# Designing a nanobody against a WGR domain-containing protein

The target is a WGR domain-containing protein from Burkholderiaceae.

Target sequence, possibly a single domain of the protein: MIAVPPIDLKQGHVARWESTTRFYELRLFRDFFGSPVALRSWGQKDGTRIRTLQTILEADHECAPLFRLVIKRMRGRPYTLCKIC

Starting nanobody, numbered sequentially like the target: QVQLVESGGGSVQAGGSLRLSCVASGDTFSIKYIGWFRQAPGKEREGVAALRTSSGTAYYADSVKGRFTVSLDNAKNTVYLQMNSLKPEDTALYYCAAETSDYGGAIPQAGFVYWGQGTQVTVSA

The predicted pose of the binder on its target:
Amino acid sequence: MIAVPPIDLKQGHVARWESTTRFYELRLFRDFFGSPVALRSWGQKDGTRIRTLQTILEADHECAPLFRLVIKRMRGRPYTLCKIC
Amino acid sequence: QVQLVESGGGSVQAGGSLRLSCVASGDTFSIKYIGWFRQAPGKEREGVAALRTSSGTAYYADSVKGRFTVSLDNAKNTVYLQMNSLKPEDTALYYCAAETSDYGGAIPQAGFVYWGQGTQVTVSA
């Protein structure tokens, strides 16, 4: 099981999965107003048909469980983890 | 490279007004968000107000909505923060800051990589 790095919202985190033509990406960060935010993006690697889902979390401690959930879901998909930091 | 220079800070009594200015120079077309942070002694730096340069959309912290207005004069490459109805809790060092990435309307603090020197605002009771 891939381990979630220790959460540092000041630095922020990105995890990116790719297939041959598509990507899925999770970013975790502290936004301008001080809120913990998860930004999920997916679509074609050529930049077309990009969709996003922004989730403003209520507390910092919600970040690690969300990160683990996304990692678990992506293990069942035909994607390769290209970046996690 | 982008350089940011603030001015307009000072001392004022509660209920007063100040206008801060931030002149941007260098590669200003690369700026996607520009705005203002503040930091009071013993507190973490917090976002106050920002503009998305592509649309002119303004974003405000709840604590300043209705009292502060951020605006941009493109001809002068200057962003302003008009601060009205000032309160003692607005006392802080105010920084102009700029971000050169656009995350689809998301505004990560870590994306603000250009910073001014800060200008002090002091509001007395």

All structures and binding effects here are computed predictions, not experimental measurements.

## 1. Y103S + P108E

Y103S + P108E is likely a wash for binding. Both positions lie in the nanobody's CDR3, where Y103 rests against target R27 and P108 against target F29. Serine gives up the R27 contact, while glutamate stays against F29 and forms a salt bridge to R27. Binder Q109 also gains a hydrogen bond to the backbone of target F32. These gains may offset the lost ring, but the starting design remains the parent.

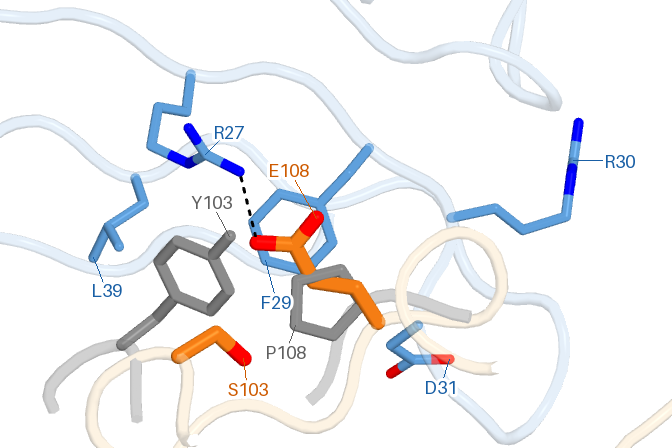
Y103S + P108E near target R27 and F29, with old side chains in gray, new ones in orange and target residues in blue. The close-ups each come from a single predicted structure, whose polar contacts are dashed; some don't hold up in repeat predictions, and the text doesn't count them.

## 2. I107N + A110L

I107N + A110L raises a flag for a large predicted loss of affinity. In the parent's CDR3, I107 both lies against target F32 and shares a backbone hydrogen bond with it, while A110 only grazes target K10 and Q11. The variant cannot be placed reliably on the target. A polar asparagine may suit the phenyl ring poorly, or leucine may crowd its neighbors. Neither mutation is kept.

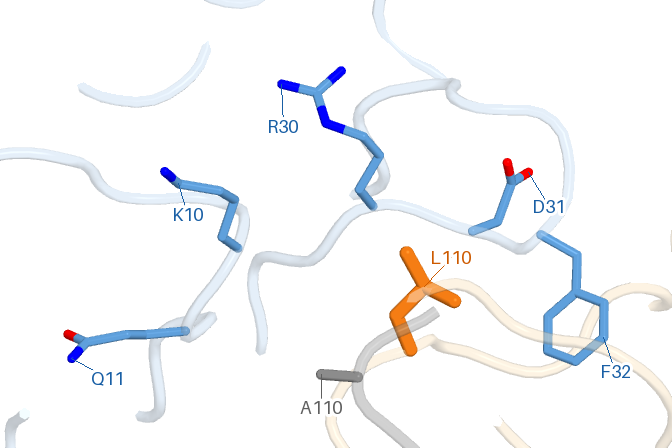
A110L with target K10, Q11 and R30 to F32.

## 3. E99L

The E99L variant is predicted to bind much more tightly than the parent. Neither glutamate nor leucine at this CDR3 position makes lasting contact with the target. Elsewhere, binder Q109 gains a hydrogen bond to the backbone of target F32 but stops packing against target R30, and framework G47 loses its backbone hydrogen bond to F32.

These small shifts do not explain so large a gain. Replacing a charge with a hydrophobic side chain may help the loop settle into its binding shape. E99L is carried forward as the new parent.

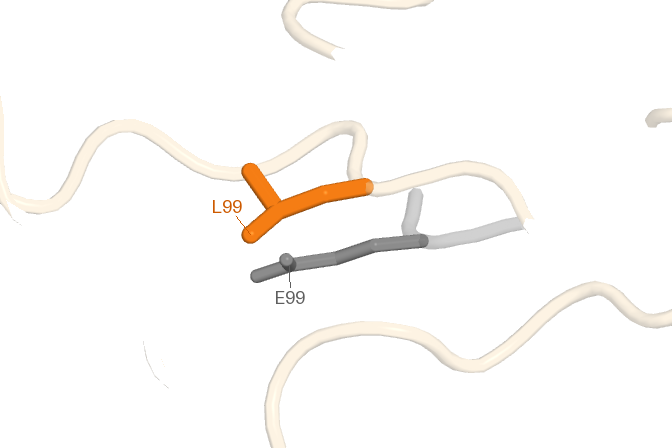
E99L, with no target residue close enough to be drawn.

## 4. Q109R

With Q109R, predicted affinity stays about level with the parent's. Q109 in CDR3 hydrogen-bonds to the target backbone at R30, D31 and F32, and lies against D31 and F32. Arginine preserves all of this and adds packing against R30, but forms no salt bridge with D31. Either long, hydrogen-donating side chain seems able to serve here. The parent keeps Q109.

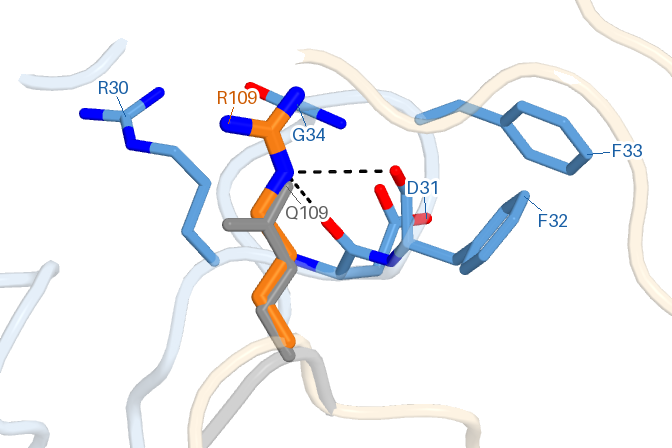
Q109R beside the target segment from R30 to G34.

## 5. G105V

G105V is predicted to be strongly unfavorable for binding. G105 in CDR3 only brushes target Q54, and with valine there is no dependable model of the complex. Glycine fits tight spaces and allows backbone angles that a β-branched residue resists, so either room or loop shape could be the problem. G105 stays.

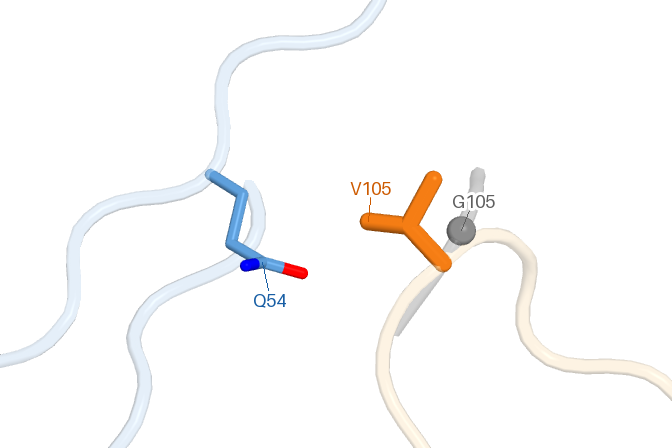
G105V near target Q54.

## 6. Y103W

Relative to the parent, Y103W weakens the predicted association. Tyrosine lies against target R27, and tryptophan keeps that contact while also reaching target F29. The contacts alone do not explain the loss. The larger ring may fit awkwardly beside F29, which binder A106 and P108 already cover. The parent is unchanged.

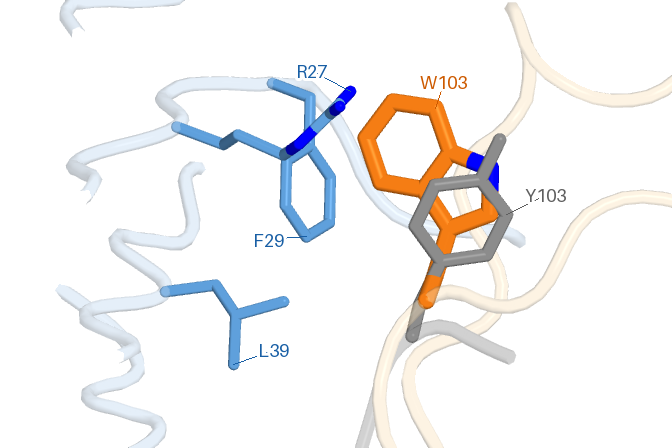
Y103W with target R27, F29 and L39.

## 7. G35N + P108V

G35N + P108V is likely a major setback for binding. In the parent, G35 of CDR1 sits at the fringe of target F32 and P108 lies against target F29. The variant has no trustworthy bound structure. Asparagine could intrude on the space around F32, and valine removes proline's constraint on the loop, but this pair cannot separate the effects. Both are discarded.

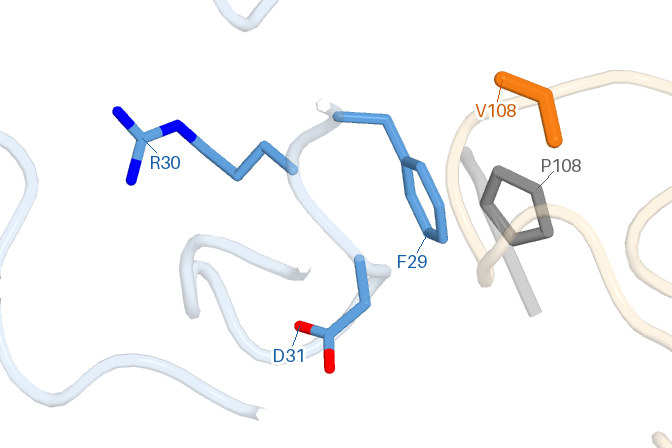
P108V beside target F29, R30 and D31.

## 8. Y103G + P108A

The flag on Y103G + P108A is a steep drop in predicted affinity. Glycine leaves only glancing contact with target R27 and L39, although alanine still meets target F29. Binder G47 regains its backbone hydrogen bond to target F32, and Q109 its packing against target R30, without rescuing the variant.

Unlike in variant 1, no salt bridge replaces the tyrosine's contact with R27, and both mutations probably loosen CDR3. The E99L design remains the parent.

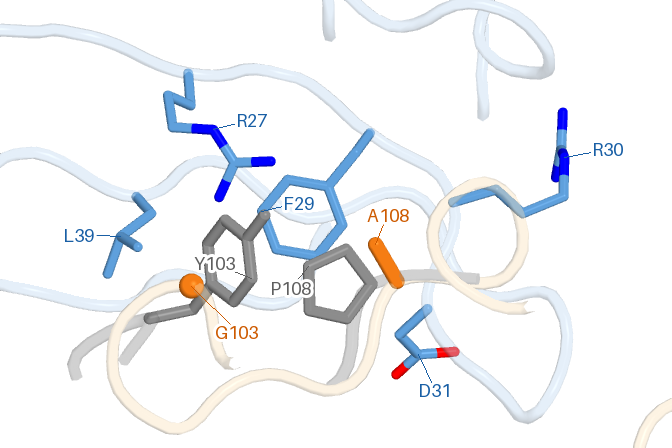
Y103G + P108A with target R27, F29 and L39.

## 9. S55D + G104Y

The S55D + G104Y variant forms a tighter predicted complex than the parent does. Position 55 in CDR2 has no persistent target contact as either serine or aspartate. In CDR3, G104 only skims target T52, whereas tyrosine lies across S41, I50 and T52.

A broad ring with a polar tip suits this mixture of aliphatic and hydroxyl-bearing side chains. The added packing is a plausible source of the gain, although S55D is not tested alone. Both mutations join E99L in the new parent.

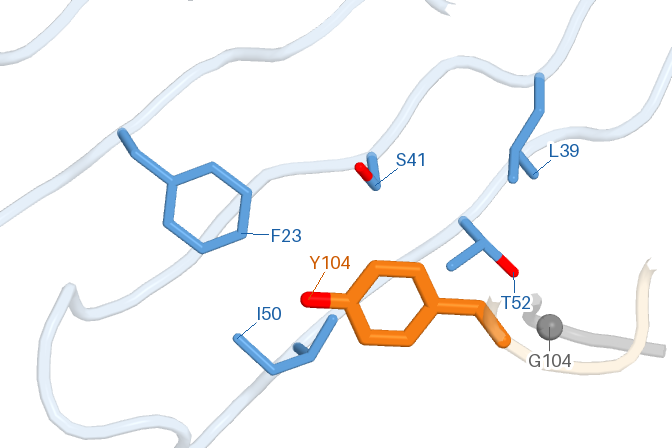
G104Y with target F23, L39, S41, I50 and T52.

## 10. A50D + I107V

Under A50D + I107V, predicted affinity falls far below the parent's. A50 in CDR2 and I107 in CDR3 both press against target F32, and the variant loses any well-defined binding mode. Burying a carboxylate next to a phenyl ring is usually costly, and the shorter valine could leave a gap. Either may contribute, and neither is kept.

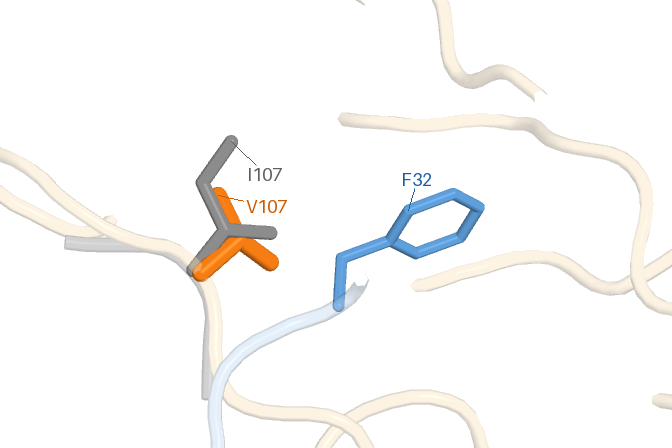
I107V beside target F32.

## 11. G35D + Y104S

G35D + Y104S is computed to be highly unfavorable for binding. Aspartate puts a charge at a position bordering target F32, while serine removes the ring that covers target S41, I50 and T52. No reliable complex emerges, so the damage cannot be traced to particular contacts. The parent retains G35 and Y104.

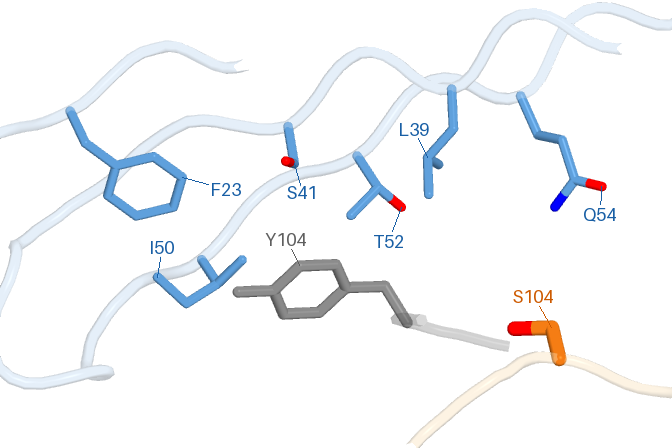
Y104S, with the variant laid onto the earlier design's pose, near target S41, I50 and T52.

## 12. Y103P + G105V

Compared with the parent, Y103P + G105V greatly weakens the modelled association. Proline removes the ring that meets target R27, valine adds bulk near target Q54, and the variant's position on the target becomes uncertain. G105V alone causes a similar loss in variant 5, so little can be concluded about the proline. Both are dropped.

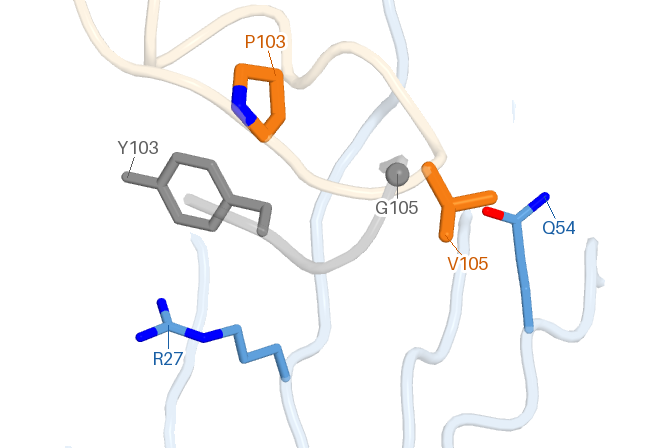
Y103P + G105V with target R27 and Q54.

## 13. G35L

G35L is likely a severe setback for binding. Glycine makes only marginal contact with target F32, yet leucine leaves the nanobody without a credible bound arrangement. This single mutation shows that a hydrophobic side chain is not automatically welcome beside F32. Together with the asparagine and aspartate variants, it suggests that position 35 has little room to spare. G35 stays.

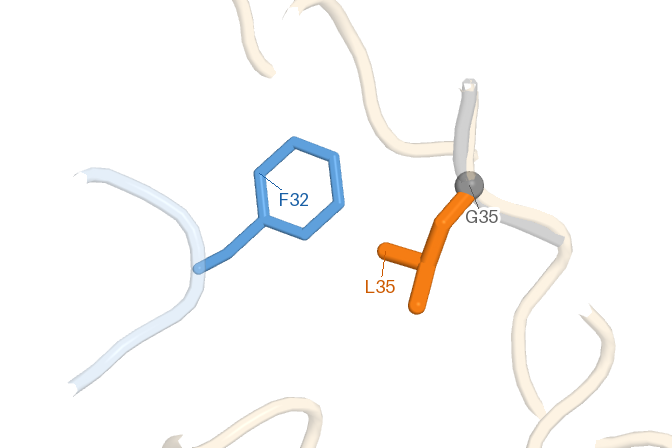
G35L, with the variant laid onto the earlier design's pose, beside target F32.

## 14. Y59H + I107L

Y59H + I107L draws a flag for a heavy loss of predicted affinity. Y59 in CDR2 lies against target F33, which the smaller, more polar histidine hardly reaches. Leucine keeps position 107's backbone hydrogen bond to target F32 but loses isoleucine's packing against the ring.

The binder's G47 hydrogen bond to F32 and Q109 contact with R30 return, again without rescue. Poorer coverage of both target phenylalanines probably accounts for the loss, and the parent stands.

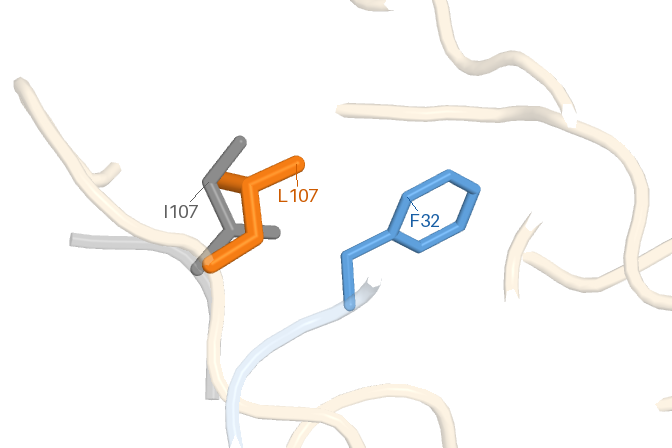
I107L beside target F32.

## 15. P108S

The P108S variant is expected to bind less tightly than the parent. Serine still touches target F29, but the neighboring binder residue Q109 no longer packs against target D31. Proline may both offer F29 a nonpolar surface and hold Q109 in place. Glutamate's apparent tolerance in variant 1 could reflect its compensating salt bridge. P108 is retained.

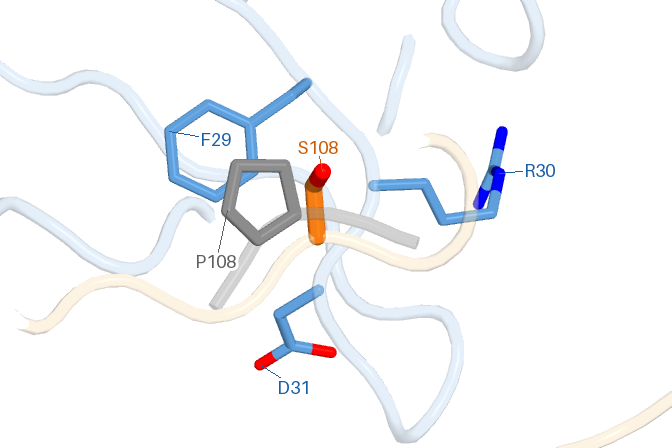
P108S with target F29, R30 and D31.

## 16. Y103N + Y104N

For Y103N + Y104N, predicted affinity is greatly diminished from the parent's. N103 makes only faint contact with target R27 and L39, and N104 keeps target T52 but loses S41 and I50. Short amides can hydrogen-bond, but they seem unable to replace the broad surfaces of these rings. Both tyrosines stay.

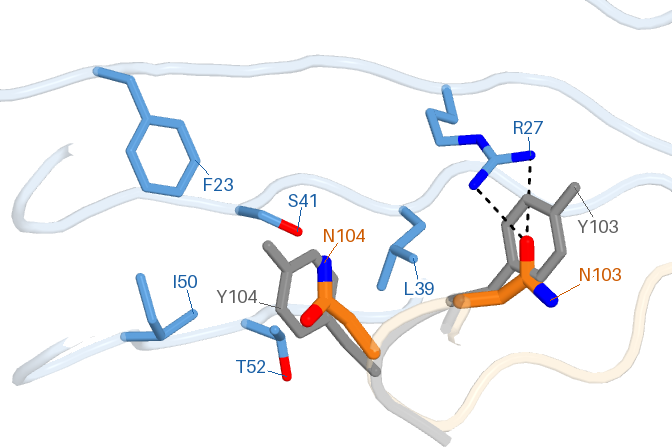
Y103N + Y104N with target R27, L39, S41, I50 and T52.

## 17. Y104E

Y104E is unfavorable for predicted binding. Glutamate abandons target S41, I50 and T52, an uncharged patch that offers it no ionic partner. Other contacts shift too: binder Y103 leaves target R27, and I107 stops packing against target F32.

Binder A106 gains contact with target V37 and a hydrogen bond from its backbone to Q54, and the G47 bond to F32 returns, but these do not compensate. This single mutation supports a role for Y104 in seating the whole loop, and the parent is kept.

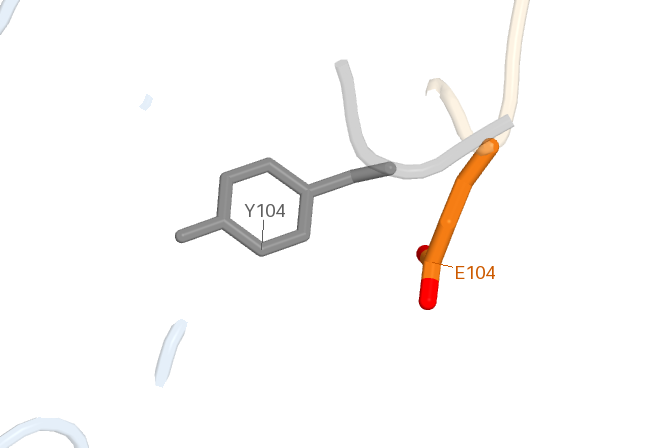
Y104E, with the old binder laid onto the new pose and no target residue close enough to be drawn.

## The final design

The best design is variant 9, carrying E99L + S55D + G104Y. It is predicted to bind far better than the starting nanobody, and its interface is modelled with confidence.

Final sequence: QVQLVESGGGSVQAGGSLRLSCVASGDTFSIKYIGWFRQAPGKEREGVAALRTSDGTAYYADSVKGRFTVSLDNAKNTVYLQMNSLKPEDTALYYCAALTSDYYGAIPQAGFVYWGQGTQVTVSA

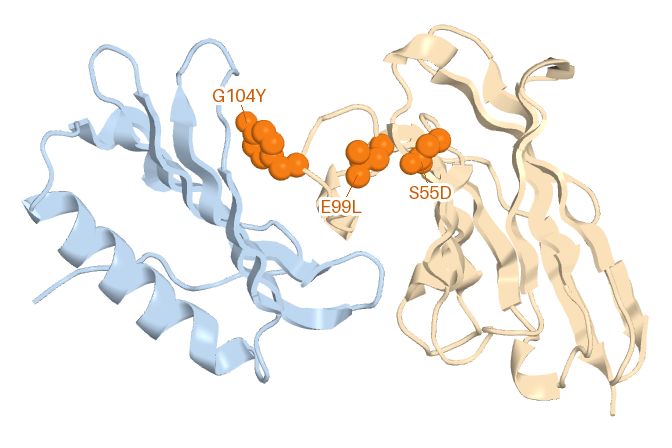
The final complex, with the target in pale blue, the binder in pale orange and the side chains changed by E99L + S55D + G104Y as orange spheres.

## What this target wants from a binder

The predictions favor a close, nonpolar fit around the target's loop phenylalanines. Binder F37, A50, I107 and F112 surround F32, while Y59 and A61 meet F33. Isoleucine looks safest at 107, though its replacements are tested only in pairs. Backbone hydrogen bonds from I107 and Q109 secure the segment from R30 to F32, and either glutamine or arginine serves at 109.

Along the target's strands, the predictions favor tyrosine at binder position 103 against R27, alanine at 106 and proline at 108 against F29, and tyrosine at 104 across S41, I50 and T52. Away from the contact surface, leucine is strongly preferred to glutamate at 99.

They argue against adding bulk at binder G35 or G105, placing charge beside target F32, enlarging Y103 to tryptophan, or swapping the contact tyrosines for small or polar residues without a compensating interaction.